# Fitting a nanobody to a plasmid stabilisation protein

How can a binder grip a surface that mixes greasy side chains, charges of both signs and exposed strand backbone? That is the problem posed by this plasmid stabilisation system protein from Methylomusa anaerophila. All structures and binding outcomes here are computed, not measured.

Target: MVRYKLLIRKGALRQLESIVDYIAQDRPQVAQLQADKILDTIQLLDEFPFMGPITRDPKLAKKNYRVLPVEEYLVLYLINEDEDTVIVERILSAKQYSYYL

Starting nanobody: QVQLVESGGGLVQAGGSLRLSCAASRRLSPDDFMAWFRQAPGKEREFVAKIIISFGYPTYGDSVKGRFTISRDNAEYLVYLQMDSLKPEDTAVYYCAASNDPAWLNREDGYDYWGQGTQVTVSS

In silico complex, binder last:
């Protein structure tokens, strides 16, 4: 079984932090559960890097971007197969970016 | 280059508590990840816990969830592992680890820097 290295871009980490901070203003326990679910789902990409389908956005699909929905959010990522590396590029609102799905 | 030094290990009876500390030789970047691993004799290093320094968000291995707490100092160059309800199975050398890149891994190959380790022994 090939295990992939996972990189999370600094921009994606800031997007996650912003999502959690926004939710936590009113619902701090929900914010924690949401962060747990997003990060646990990203962790699966080390064993199952291809579980997210190629995005439906034509420009990003040409660059082999994959999208992984996690409840109200999505994880946009790339796979570098030559280096066995998954790169998480963005963590976004699924409502604002539903056309990626 | 970062040097990591663990402290706080020792002998404790089952059900007891210990707090480990990991000191870094320089201030860690807010985007850095810090982790604890442990290794019992004859076994591979096992992921224990990790934390995103800037966010302060922790994750835990299944065997320690609910009993161990990872945290960071406000100065962002000390990381702690509070170990409660210790069991003989927790006996191991505990290592802190850090990475140059924002690698989000539960595996040792995601980390570039390692401390020398501190022994934790839990007697029954």
């Amino acid at each position: 079984m090939v295990r992939y290295k996972l990189l999370i871009r600094k921009g994606a980490l800031r997007q996650l932090e912003s999502i959690v901070d926004y939710i936590a203003q009113d619902r701090p326990q929900v914010a924690q559960l949401q962060a747990d679910k997003i990060l646990d789902t990203i962790q699966l990409l080390d064993e199952f890097p291809f579980m997210g389908p190629i995005t439906r956005d034509p420009k990003l699909a040409k660059k082999n971007y994959r999208v992984l929905p996690v409840e109200e959010y999505l994880v946009l990522y790339l796979i570098n197969e030559d280096e066995d590396t998954v790169i998480v590029e963005r963590i976004l609102s699924a409502k604002q970016y539903s056309y990626y799905l | 280059q970062v040097q990591l030094v663990e402290s706080g290990g020792g002998l404790v009876q089952a059900g007891g508590s210990l707090r480990l500390s990991c000191a870094a030789s320089r201030r860690l970047s807010p985007d850095d990840f810090m982790a604890w691993f442990r290794q019992a004799p004859g076994k591979e290093r096992e992921f224990v816990a990790k934390i995103i320094i800037s966010f302060g968000y922790p994750t835990y291995g299944d065997s320690v969830k609910g009993r161990f707490t990872i945290s960071r100092d406000n100065a962002e160059y000390l990381v702690y592992l509070q170990m409660d309800s210790l069991k003989p199975e927790d006996t191991a050398v505990y290592y802190c680890a850090a990475s140059n890149d924002p690698a989000w891994l539960n595996r040792e190959d995601g980390y570039d820097y390692w401390g020398q380790g501190t022994q934790v022994t839990v007697s029954s």

Numbering is sequential along each chain. Every swap is in the nanobody, and each mutant is built from and compared with the incumbent, the best design so far.

## F55L

Phe55 in CDR2 rests against the target's helical Leu16, Glu17 and Val20. Will leucine do?

The mutant is a poorer predicted binder, with no reliable placement. The smaller side chain may fill this patch less well in the starting design.

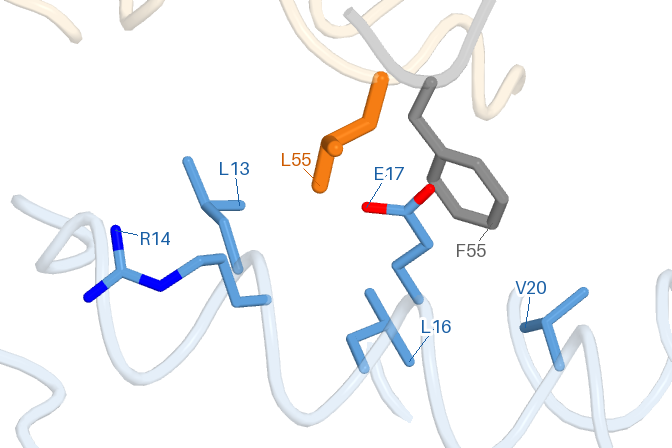
F55L near target Leu16, Glu17 and Val20, with the old side chain gray, the new orange and the target blue. The close-ups each come from a single predicted structure, whose polar contacts are dashed; the text goes by what most predictions agree on, which may be fewer bonds.

## D31I

What happens when CDR1's Asp31, lying against target Lys10, becomes isoleucine?

A better predicted binder results and becomes the incumbent. Ile31 makes no lasting contact, but its neighbor Asp32 now forms a salt bridge with Lys10, which may explain the gain.

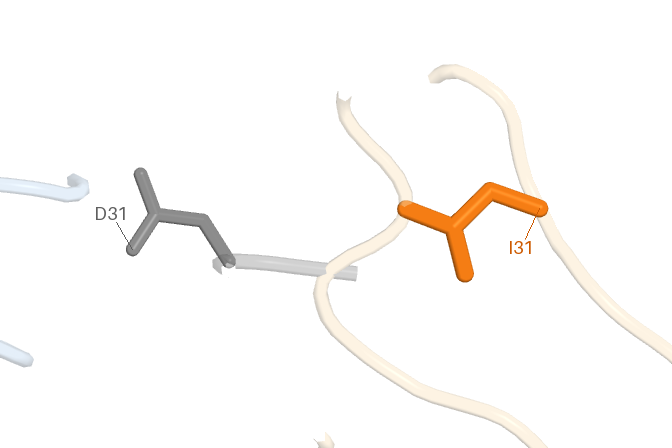
D31I, old binder overlaid on the new pose, with no target residue close enough to draw.

## F55L+A103G

Phe55 now touches target Leu16 and Glu17, while CDR3's Ala103 grazes target Lys5, Leu6 and Leu7. What if they become leucine and glycine?

This is a far better predicted binder, and both swaps stay. The pose shifts: Leu55 adds target Val20 and Leu39, and Gly103 hydrogen-bonds backbone to backbone with target Ile8. Binder Tyr57 gains a bond to target Asp40, while Lys50 loses one to target Gln43. Glycine may let the loop settle against the strand, though neither swap is isolated in this background.

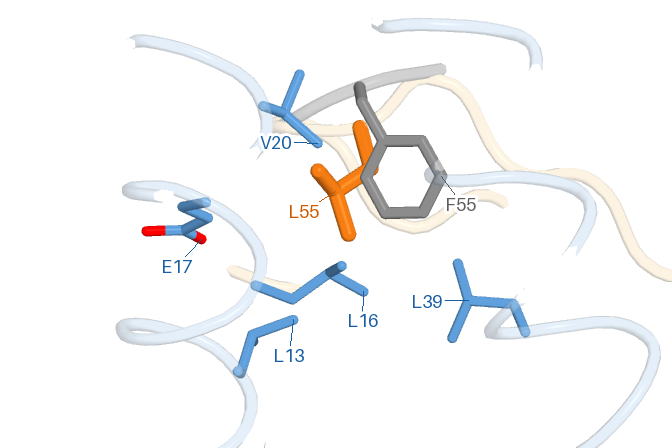
F55L near target Leu16, Val20 and Leu39, old binder overlaid on the new pose.

## D32E

Binder Asp32 touches target Leu13 and pairs with Arg14, close to the like-charged Glu17. Is there room for glutamate?

The mutant is a much poorer predicted binder and lacks a dependable pose. Extra length may bring the charge too near Glu17.

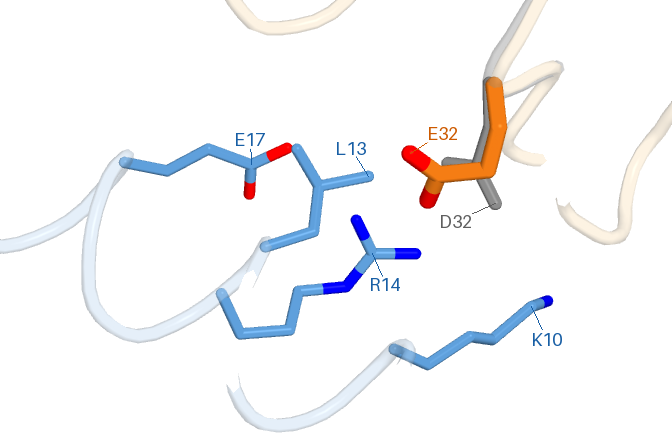
D32E, overlaid on the earlier pose, near target Leu13, Arg14 and Glu17.

## P102D

Pro102 in CDR3 leans on target Lys10. How does aspartate compare?

It gives a better predicted binder, the new incumbent. Asp102 meets target Leu7, forms a salt bridge with Arg9 and hydrogen-bonds to Lys10's backbone. An acid plausibly suits this basic stretch.

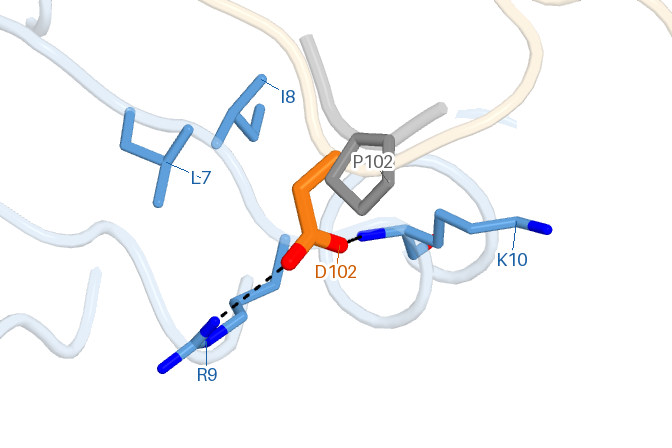
P102D beside target Leu7, Arg9 and Lys10.

## S54I+N106L

CDR2's Ser54 hydrogen-bonds to target Glu17, and CDR3's Asn106 to the backbone of target Tyr4 and Leu6. Can isoleucine and leucine replace them?

The pair makes a far poorer predicted binder, with no trustworthy pose. Neither new side chain can hydrogen-bond, but either could be responsible.

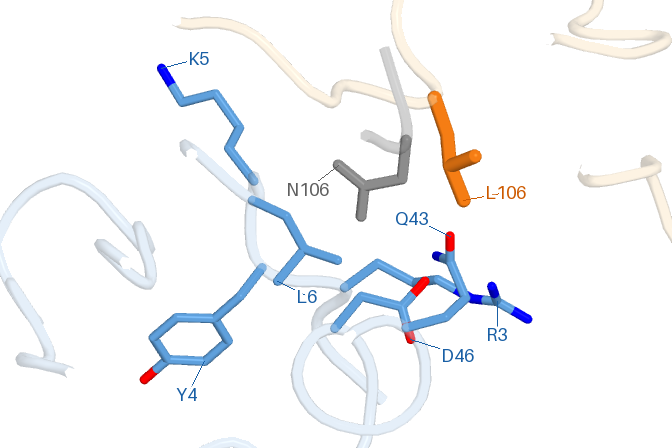
N106L near target Tyr4, Lys5 and Leu6.

## N100R

The backbone of CDR3's Asn100 hydrogen-bonds to target Lys10. What does arginine do here?

It yields a poorer predicted binder. Arg100 only brushes Lys10, and binder Leu105 loses a bond to target Gln43. Positive charge may be unwelcome near lysine.

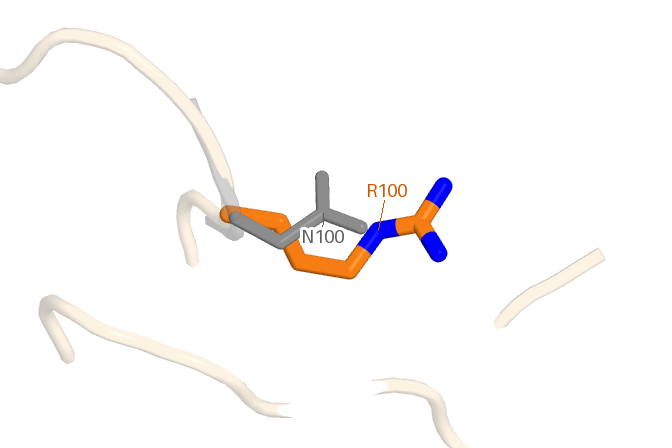
N100R, with no target residue close enough to draw.

## I31T+S54G+D109E

Ile31 and CDR3's Asp109 have no stable target contacts, while Ser54 bonds to target Glu17. What follows from threonine at 31, glycine at 54 and glutamate at 109?

The mutant is a better predicted binder, and all three carry forward. Thr31 settles against target Leu13 and Arg14, and binder Pro30 against Glu17; Gly54 and Glu109 hold no contact. Binder Asp32 loses both its Arg14 salt bridge and its proximity to Glu17. CDR1 may fit the helix better, but no single swap can take the credit.

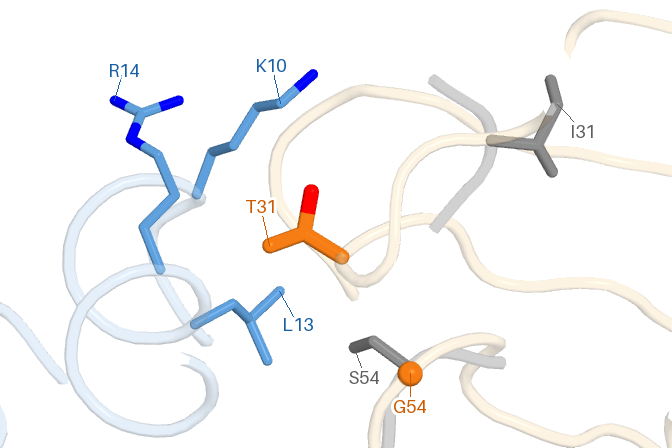
I31T and S54G with target Lys10, Leu13 and Arg14, old binder overlaid on the new pose.

## D101Y

Asp101 in CDR3 just skims target Lys10. Does tyrosine change anything?

The mutant is about as good a predicted binder, so the incumbent stays. Tyr101 finds no regular partner, though binder Thr31 gains a bond to Lys10. This position seems peripheral.

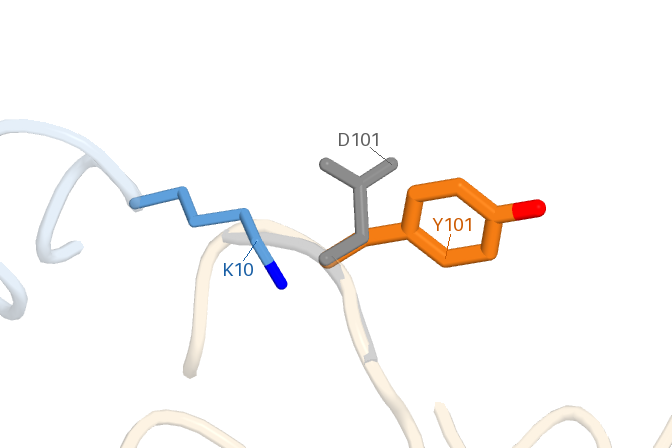
D101Y near target Lys10.

## W104V+R107D

In CDR3, Trp104 covers target Lys5, Leu6, Leu7 and Thr85, and Arg107 lies against Lys5. What about valine and aspartate, respectively?

Together they give a much poorer predicted binder. Asp107 gains a salt bridge with Lys5, but Val104 reaches only that lysine. Losing the broad ring probably outweighs the charge pair, although the swaps are not separated.

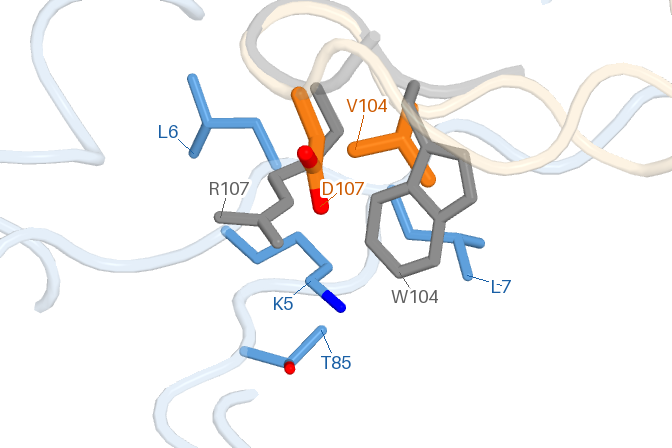
W104V and R107D with target Lys5, Leu6, Leu7 and Thr85.

## F33Y+Y57F+N106T

CDR1's Phe33 touches target Leu13. CDR2's Tyr57 spans target Asp36, Leu39, Asp40 and Gln43, hydrogen-bonding to Asp40, while Asn106 bonds to target backbone. Are tyrosine, phenylalanine and threonine, respectively, close enough substitutes?

The result is a far poorer predicted binder that cannot be placed reliably. The missing Tyr57 hydroxyl and Asn106 amide are suspects, as is the hydroxyl added at 33.

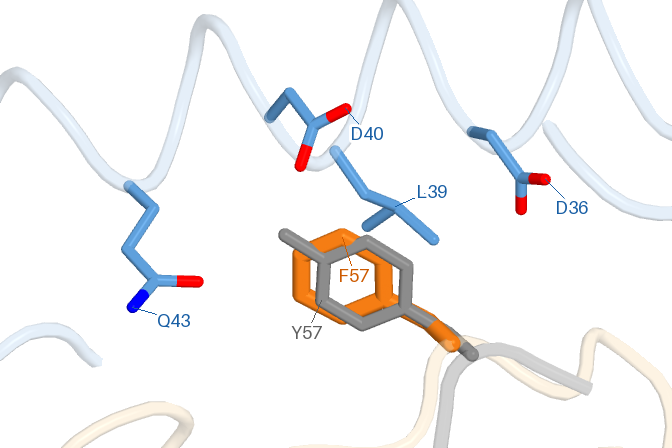
Y57F near target Asp36, Leu39, Asp40 and Gln43.

## T31W+L105M

Thr31 contacts target Leu13 and Arg14. CDR3's Leu105 nestles among target Leu6, Ile8, Leu39 and Ile42. How do tryptophan at 31 and methionine at 105 fare?

They make a much poorer predicted binder. Trp31 adds target Lys10, while Met105 keeps a backbone bond to Leu6 but loses Ile42. Leucine's branched shape may fit better, or tryptophan may crowd the helix.

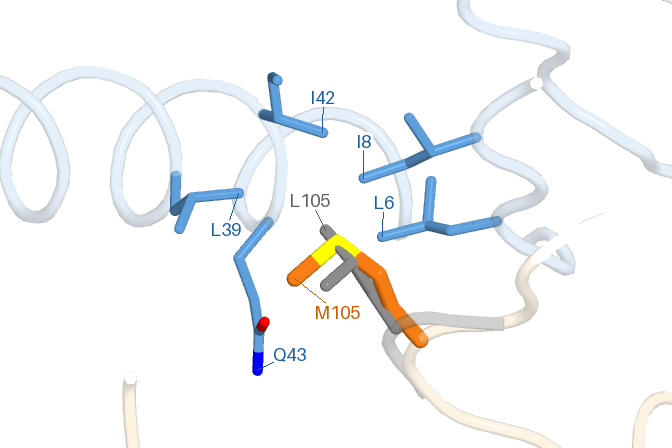
L105M among target Leu6, Ile8, Leu39 and Ile42.

## D101V+D102S+G103H

Asp101 grazes target Lys10, Asp102 pairs with target Arg9, and Gly103 bonds to target Ile8's backbone. What if they become valine, serine and histidine?

The mutant is a far poorer predicted binder, and its pose shifts. Val101 has no settled contact, Ser102 takes over bonding to Ile8, and His103 lies against target Leu7. The lost salt bridge and added bulk at 103 could both contribute.

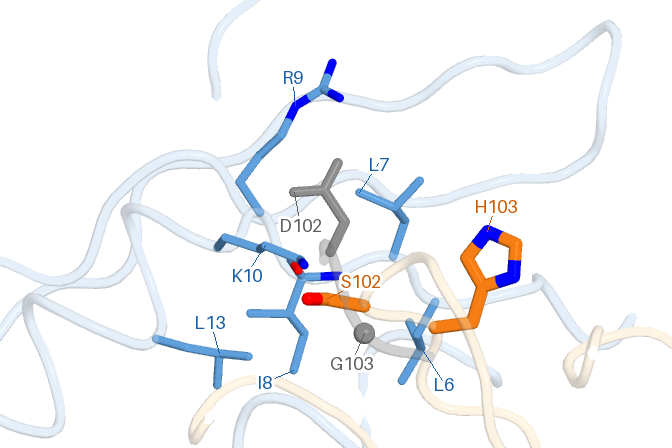
D102S and G103H along target Leu7, Ile8 and Arg9.

## R107H

Arg107 rests on target Lys5. Can histidine stand in?

The mutant is a comparable predicted binder and does not displace the incumbent. His107 keeps the contact, suggesting that arginine's charge matters little here.

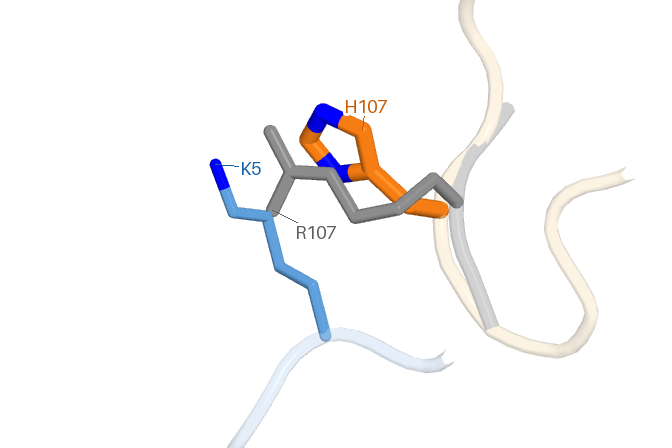
R107H beside target Lys5.

## T31Q+N106W

Thr31 sits against target Leu13 and Arg14, and Asn106 bonds to the backbone of target Tyr4 and Leu6. What do the larger glutamine and tryptophan bring?

A much poorer predicted binder emerges, without a credible pose. Tryptophan probably cannot reproduce asparagine's bonds, though Gln31 may share the blame.

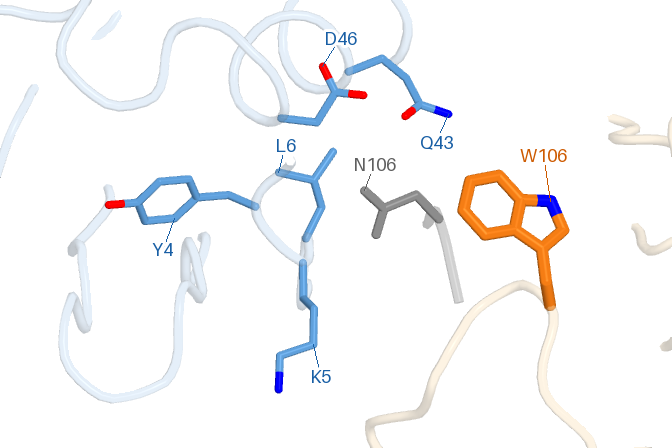
N106W, overlaid on the earlier pose, near target Tyr4, Lys5 and Leu6.

## I52W+W104M+N106F

CDR2's Ile52 lightly touches target Leu13, Trp104 covers the target strand, and Asn106 bonds to its backbone. How do tryptophan, methionine and phenylalanine serve in their places?

This is a far poorer predicted binder, with no convincing placement. Both the ring at 104 and the amide at 106 are gone, and Trp52 adds bulk, so the cause is unresolved.

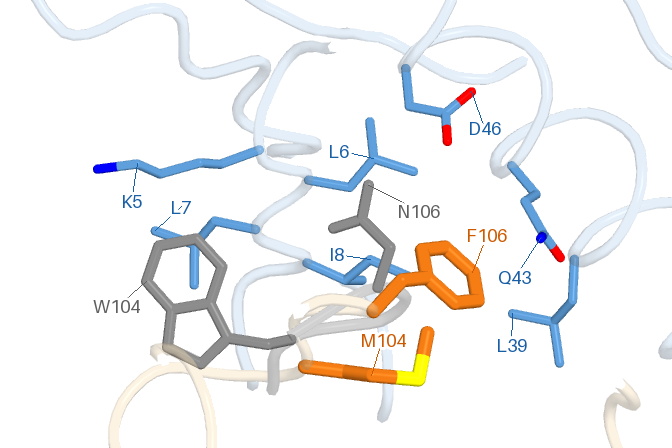
W104M and N106F near target Lys5, Leu6 and Leu7.

## F33A

Phe33's only target partner is Leu13. Is alanine enough?

The swap leaves a much poorer predicted binder. Ala33 loses that contact, binder Tyr57 leaves target Gln43, and Asn100 no longer bonds to target Lys10. The ring may brace the neighboring loops.

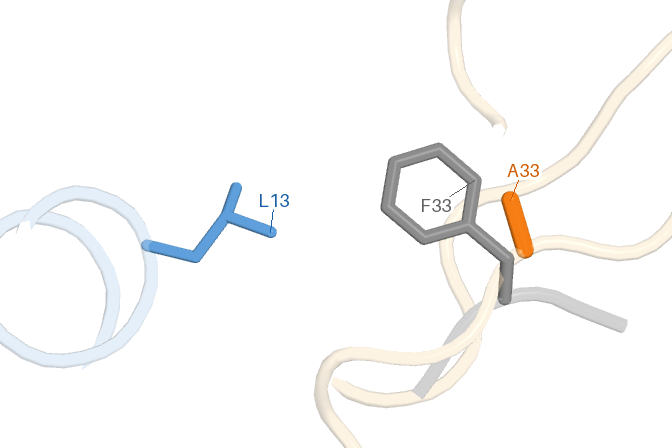
F33A near target Leu13.

## L105S

Leu105 sits among target Leu6, Ile8, Leu39 and Ile42, bonding to Leu6's backbone. What does serine do there?

It produces a far poorer predicted binder. Ser105 holds none of these contacts, and binder Trp104 takes over the backbone bond. A small polar side chain presumably leaves this greasy hollow unfilled.

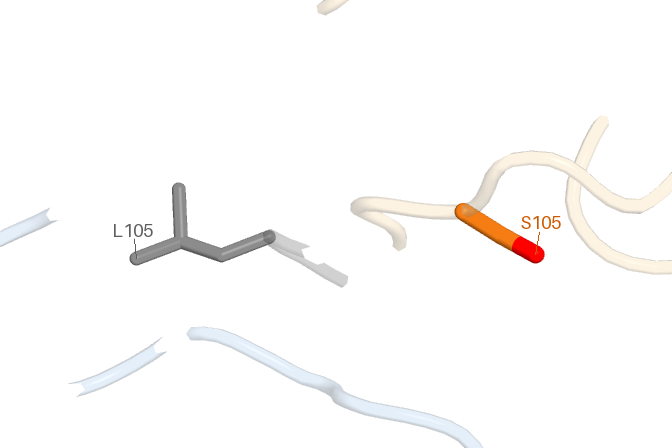
L105S, old binder overlaid on the new pose, with no target residue close enough to draw.

## L55A

Leu55 lies against target Leu16, Glu17 and Val20, its backbone bonding to target Gln32. Can it shrink to alanine?

The mutant is a much poorer predicted binder, with no dependable pose. A methyl group is probably too small to cover this patch.

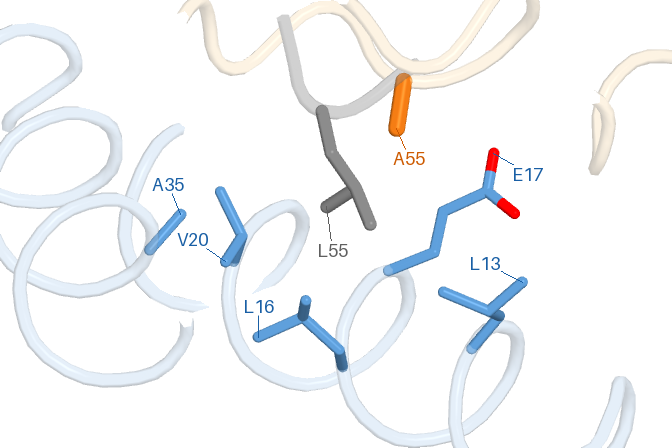
L55A near target Leu16, Glu17 and Val20.

## What this target wants

The best design carries D31T+S54G+F55L+P102D+A103G+D109E and is a far better predicted binder than the start, with a confidently modelled interface.

Final nanobody: QVQLVESGGGLVQAGGSLRLSCAASRRLSPTDFMAWFRQAPGKEREFVAKIIIGLGYPTYGDSVKGRFTISRDNAEYLVYLQMDSLKPEDTAVYYCAASNDDGWLNREEGYDYWGQGTQVTVSS

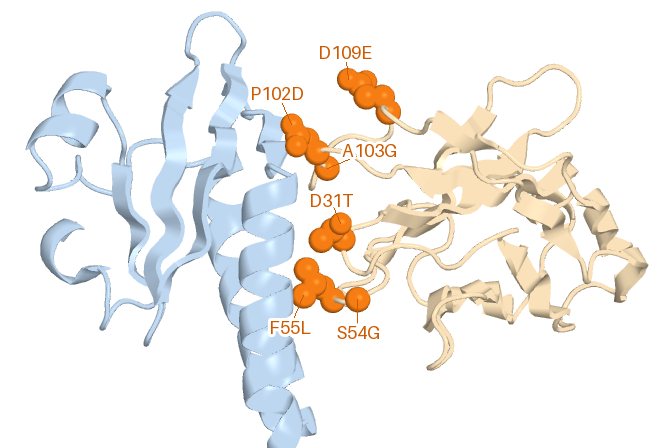
The final complex, target pale blue and binder pale orange, with side chains that differ from the start as orange spheres.

Along the target's strand, the predictions favor an acid at binder position 102 for Arg9, and leucine at 105 for the hollow formed by Leu6, Ile8, Leu39 and Ile42. They also favor glycine at 103, a broad aromatic at 104 and asparagine at 106 for backbone bonding, though these were only changed in combination.

On the helices, they favor Phe33 against target Leu13 and a sizeable hydrophobic residue at 55 against Leu16 and Val20; leucine serves there in the shifted pose. With less direct evidence, they support a small residue at 31 and Tyr57 bonding to target Asp40.

Binder positions 101 and 107 appear more forgiving. The predictions argue against shrinking Phe33, Leu55 or Leu105, lengthening Asp32, or placing arginine at 100 near target Lys10.